Nanobody variants against a Flavobacteriales HIT family protein

The target is a HIT family protein from Flavobacteriales: MSSVFTKIINRVLPAYIVAEDNEHIAFLDINPIAYGHLLVVPKLEVDYIFDIEDPQYIKLFSFAKKVSLAMKKAISCQRISISVIGTEVPHAHIHLIPTNSISDVNFEKEKLSLTHDNMVEITEKIKKFI

The starting binder is a nanobody, numbered sequentially rather than by an antibody scheme: QVQLQESGGGLVQAGGSLRLSCAASGYTSSIFYMGWYRQAPGKEREFVAAIRGDRGPFYADSVKGRFTISRDNAKNTVYLQMNSLKPEDTAVYYCAALTLRRRRSTLYWGQGTQVTVSS

The site is mostly loops. Target Leu13 and Pro14 lie against the binder's Tyr33, with binder Phe47 also on Pro14. CDR2 reaches target Tyr16 and Ile30, while CDR3 meets the target's N-terminal segment, Asp47 and the loop from Gly86 to Pro90. Nothing here has been assayed: every structure and every effect on binding is a model's prediction.

Each mutant is built on, and compared with, the working design, meaning the best binder so far.

Mutant 1. If Arg55Ser + Phe58Lys is tested, it should come out behind the working design. In CDR2, Arg55 hydrogen-bonds to target Asn31 and the backbones of Ile30 and Leu112, while Phe58 rests on target Tyr16. The mutant cannot be placed reliably. Serine lacks arginine's reach and lysine has no ring, so either substitution could be responsible.

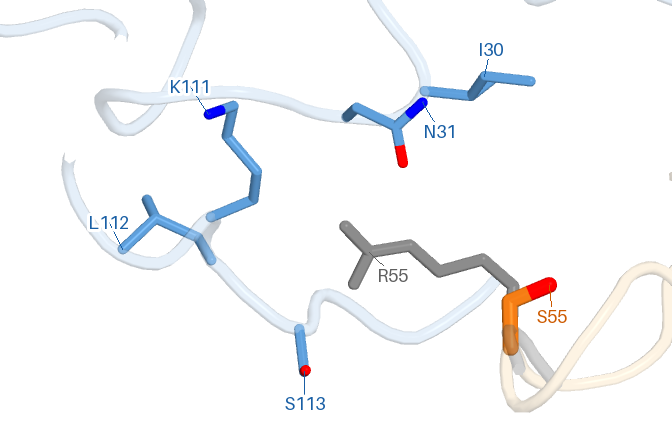
Arg55Ser is laid onto the earlier pose, with the old side chain gray, the new one orange and target residues, including Ile30, Asn31 and Leu112, blue. Dashes in these pictures mark polar contacts in a single prediction; the description keeps to bonds found in a majority of the models.

Mutant 2. Arg103Val makes for a worse predicted binder. This CDR3 arginine forms a salt bridge with target Asp47, hydrogen-bonds to the backbones of Gly86 and Thr87, and lies along Thr87, Glu88 and Pro90. Valine yields no dependable pose, plausibly because its short side chain offers neither charge nor hydrogen bond donors.

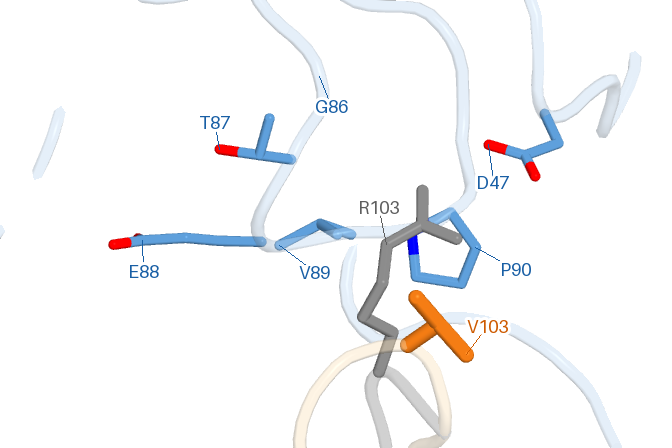
Arg103Val is shown with target Asp47 and Gly86 to Pro90.

Mutant 3. Ser105Leu is expected to underperform the working design. In CDR3, Ser105 hydrogen-bonds to target Lys7 and the backbones of Ser2 and Val4. The new contacts are uncertain, but leucine trades the hydroxyl for bulk, probably a poor exchange so close to the target's main chain.

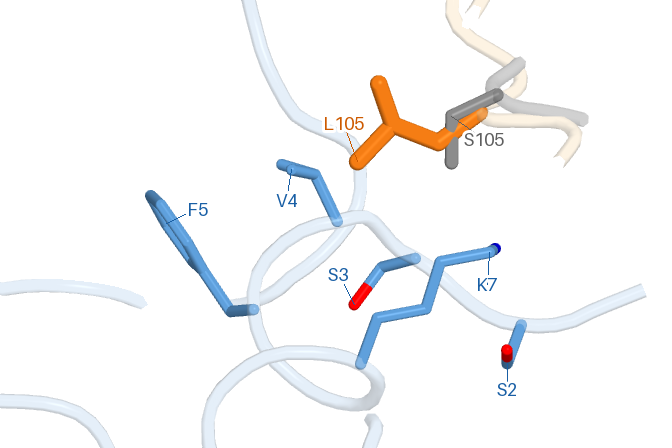
Ser105Leu is overlaid on the earlier pose beside target Ser2, Val4 and Lys7.

Mutant 4. For Arg103Lys + Arg104Ile, the computed verdict is weaker binding. Lysine keeps the charge that suits target Asp47 but lacks arginine's broad guanidinium group, which can bond to several partners at once. Binder Arg104 only grazes target Met1. With two substitutions and no trustworthy pose, the cost cannot be assigned to either.

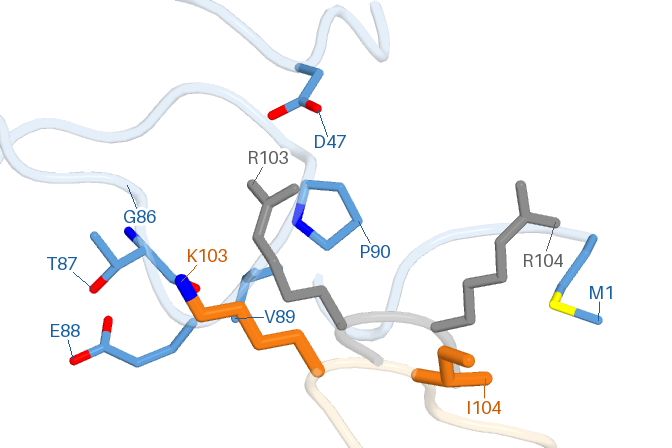
Arg103Lys + Arg104Ile is laid onto the earlier pose with target Met1, Asp47 and Gly86 to Pro90.

Mutant 5. Carrying Arg104Ile + Thr106Trp, the nanobody is predicted to bind less well. Both original CDR3 residues merely brush target Met1, and their hydrophobic replacements give no settled pose. Such faint contacts do not explain the loss.

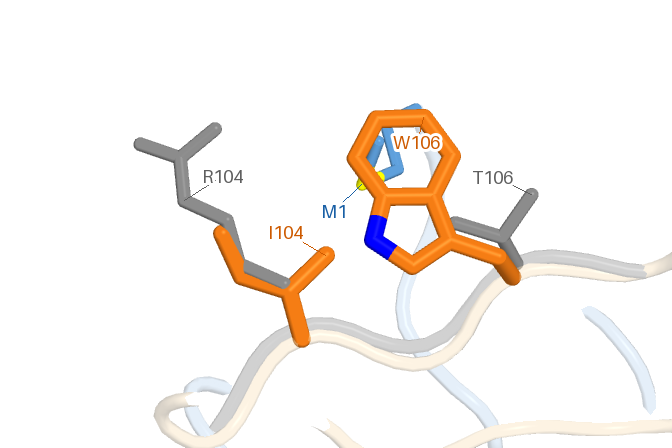
Arg104Ile + Thr106Trp is overlaid on the earlier pose near target Met1.

Mutant 6. Arg104Met should, if tested, trail the working design. Again the complex is uncertain, but here position 104 changes alone, so the arginine seems to matter beyond its light touch on target Met1. Its charge or its influence on loop shape might contribute.

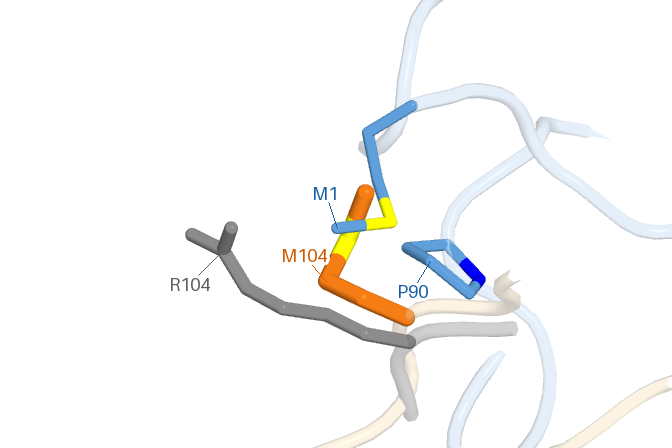
Arg104Met appears with target Met1 and Pro90.

Mutant 7. Arg103Trp makes for a poorer binder in the model. Tryptophan is large and can donate one hydrogen bond, but it cannot form the salt bridge to target Asp47. No clear pose emerges, and size alone seems an inadequate substitute for arginine.

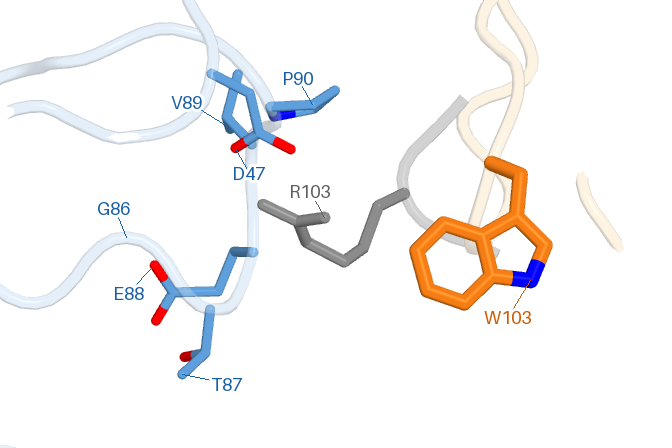
Arg103Trp is laid onto the earlier pose beside target Asp47 and Gly86 to Pro90.

Mutant 8. Arg103Met is predicted to fall short of the working design. Methionine resembles arginine's flexible stem without its charged tip, and its placement is unresolved. Together with valine and tryptophan, it suggests that the polar bonds to target Asp47, Gly86 and Thr87 are what make arginine valuable.

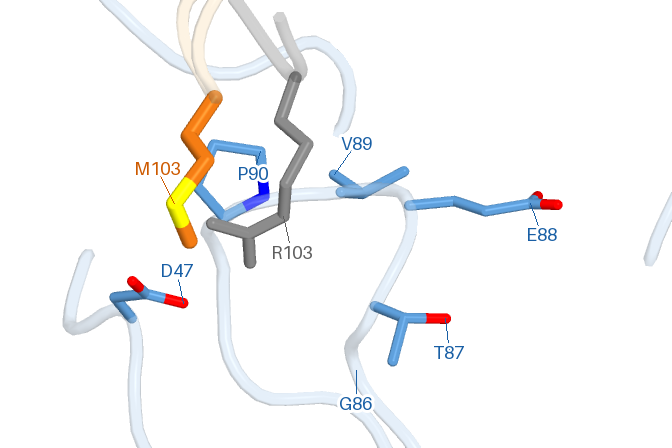
Arg103Met is shown with target Asp47, Gly86, Thr87 and Glu88.

Mutant 9. For Arg52Tyr, the computed verdict is greatly improved binding. In CDR2, arginine touches only target Ile30. Tyrosine keeps that contact, adds Leu13 and Pro14, and hydrogen-bonds to the Pro14 backbone. A ring probably suits this nonpolar patch better than a charge does. Although binder Lys64 loses its salt bridge to target Asp117, this becomes the working design.

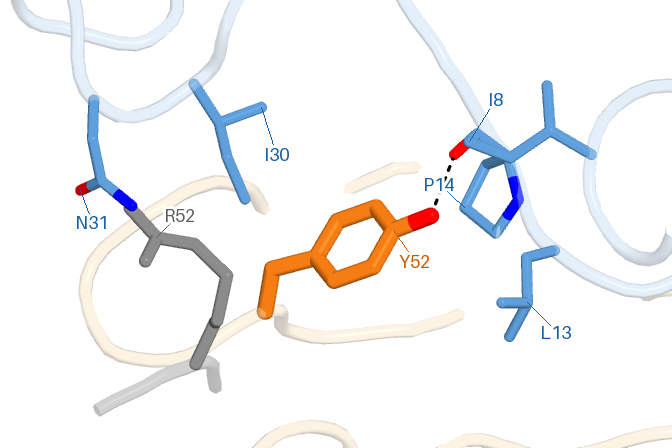
Arg52Tyr appears with target Leu13, Pro14 and Ile30.

Mutant 10. Carrying Gly56Thr + Ser105Trp, the nanobody is severely impaired in predicted binding. Gly56 only skims target His116, whereas threonine leans on Tyr16. Tryptophan contacts target Val4 but gives up serine's hydrogen bonds to Val4 and Lys7. Binder Arg55 also loses its hold on target Ile30 and Leu112. The lost bonds may outweigh the new packing, though neither substitution is isolated.

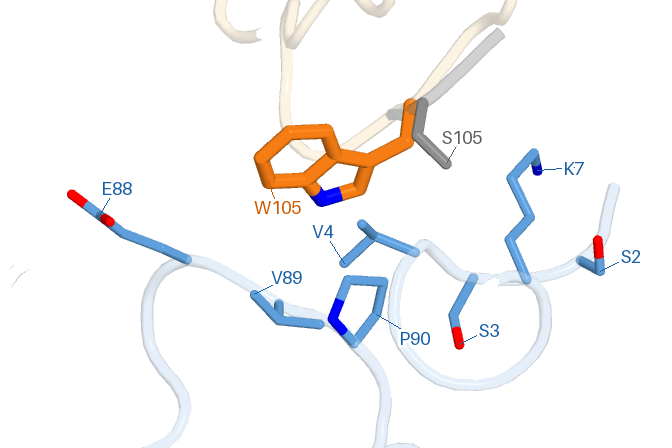
Ser105Trp is shown with target Val4, Lys7 and Glu88 to Pro90.

Mutant 11. If Tyr52Trp + Leu100Phe is tested, it should come out ahead of the working design. Tryptophan gives up tyrosine's contacts with target Pro14 but spans Val4, Ile8, Leu13 and Ile30. In CDR3, Phe100 reaches target Val4, where leucine had no lasting contact. Wider hydrophobic coverage is a likely reason, and the two substitutions are carried forward as a pair.

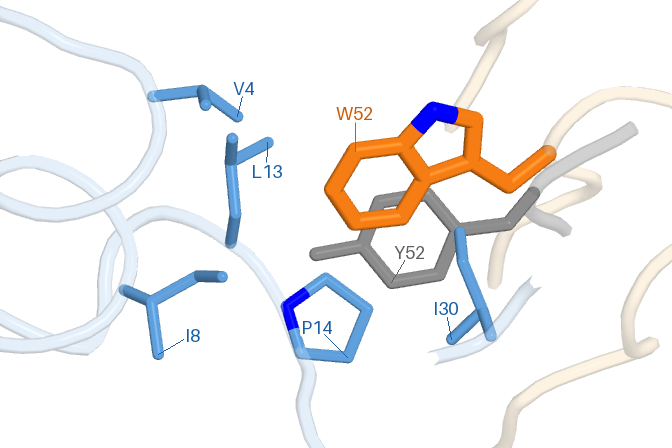
Tyr52Trp appears with target Val4, Ile8, Leu13, Pro14 and Ile30.

Mutant 12. Ser105Tyr makes for a weaker modelled binder. The ring lies against target Val4, but the hydrogen bonds to Ser2, Val4 and Lys7 disappear. Tyrosine has a hydroxyl too, presumably held too far out to do serine's job.

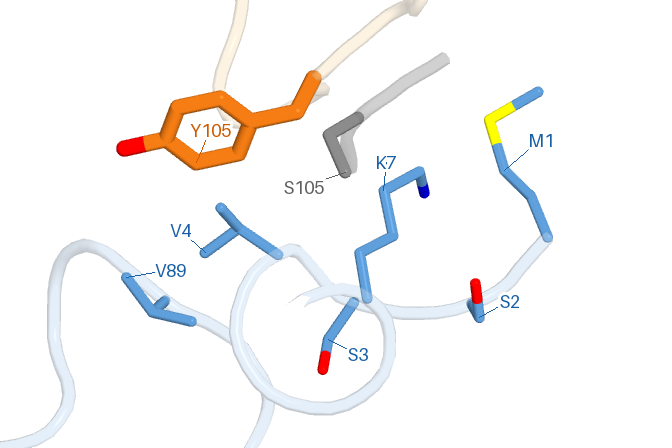
Ser105Tyr is shown with target Ser2, Val4 and Lys7.

Mutant 13. Trp52Val is expected to underperform the working design. Valine retains target Ile30 but no longer reaches Val4, Ile8 or Leu13. A new backbone hydrogen bond from binder Pro57 to target His116 does not make up the difference. Position 52 apparently needs breadth as well as hydrophobicity.

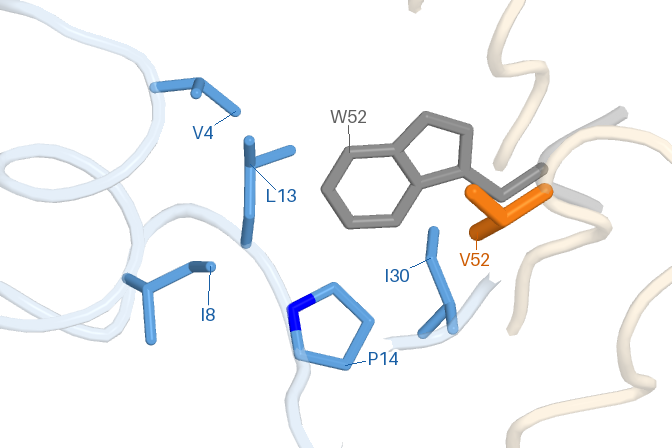
Trp52Val appears with target Val4, Ile8, Leu13 and Ile30.

Mutant 14. For Arg103Trp + Thr106Ser, the predicted verdict is much weaker binding. Binder Thr106 has no persistent target contact, while Arg103 still ties into target Asp47 and the Gly86 loop. No reliable pose results. Losing arginine is the likelier cause, given mutant 7, though serine may contribute.

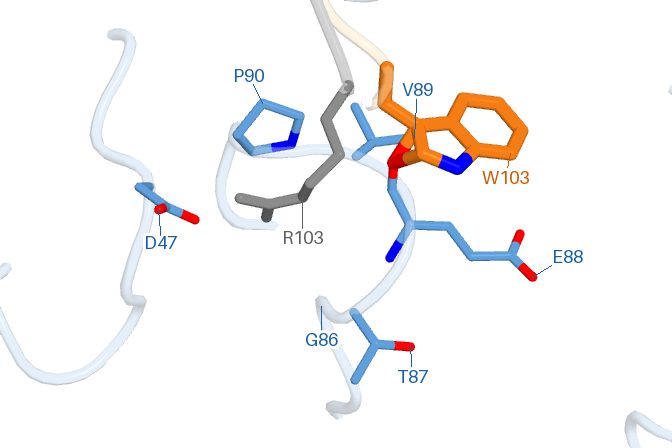
Arg103Trp is shown with target Asp47 and Gly86 to Pro90.

Mutant 15. Carrying Phe58Leu, the nanobody is expected to bind far less well. Phenylalanine rests on target Pro14 and Tyr16. Leucine keeps Pro14 and picks up His116 but leaves Tyr16, which suggests that the contact between the two aromatic rings is hard to replace.

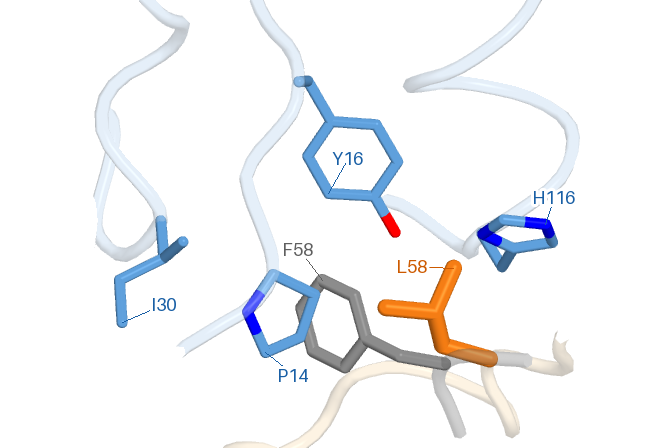
Phe58Leu appears with target Pro14, Tyr16 and His116.

Mutant 16. Gly56Leu should, if tested, finish far ahead of the working design. Glycine makes no stable contact, whereas leucine settles against target Ile30 and His116, probably filling unused space. Nearby, binder Trp52 gains a hydrogen bond to the target's Pro14 backbone, and the binder's Pro57 backbone gains one to His116. Binder Arg55 trades its bond to target Ile30 for contact with Ser113. The substitution is kept.

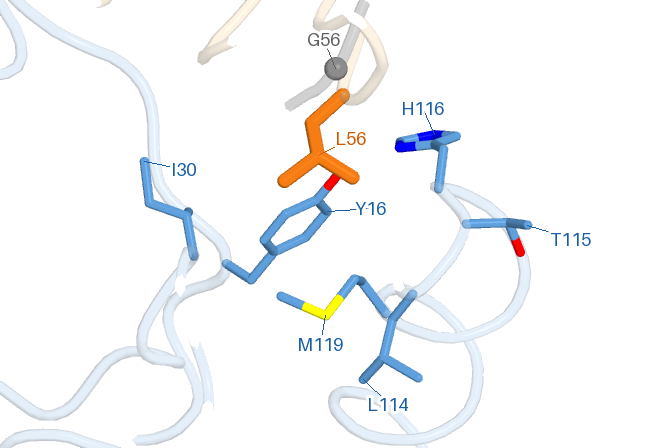
Gly56Leu is shown with target Tyr16, Ile30 and His116.

The best design overall carries Arg52Trp + Gly56Leu + Leu100Phe and is predicted to bind far better than the start: QVQLQESGGGLVQAGGSLRLSCAASGYTSSIFYMGWYRQAPGKEREFVAAIWGDRLPFYADSVKGRFTISRDNAKNTVYLQMNSLKPEDTAVYYCAALTFRRRRSTLYWGQGTQVTVSS

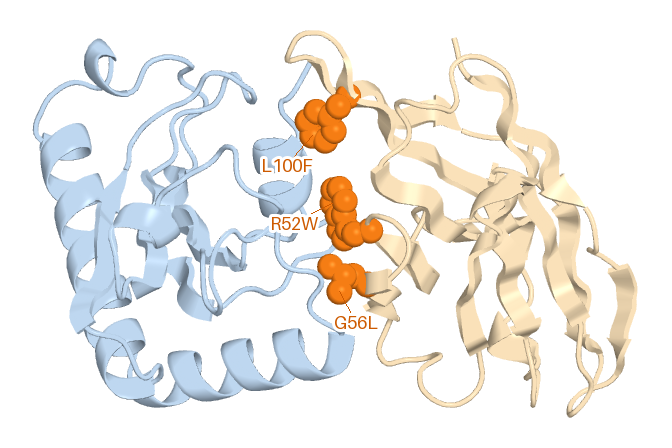
The final complex has the target in pale blue, the binder in pale orange and the side chains that differ from the start as orange spheres.

The predictions favor a binder that covers this target's nonpolar surface with substantial side chains. In CDR2, that means a broad aromatic at 52 over target Leu13 and Ile30, leucine at 56 against Ile30 and His116, and phenylalanine at 58 on Pro14, Ala15 and Tyr16. Binder Phe100 adds contact with target Val4, though its separate worth is unknown. Binder Tyr33, Tyr37, Phe47 and Leu98 engage target Val12 to Pro14 but are never varied.

In the polar part of CDR3, the predictions favor arginine at 103 for target Asp47 and the Gly86 and Thr87 backbones, arginine at 104 for less obvious reasons, and a small serine at 105 for target Val4 and Lys7. They argue against removing either arginine, adding bulk at 105, or replacing the rings at 52 and 58 with smaller aliphatic side chains.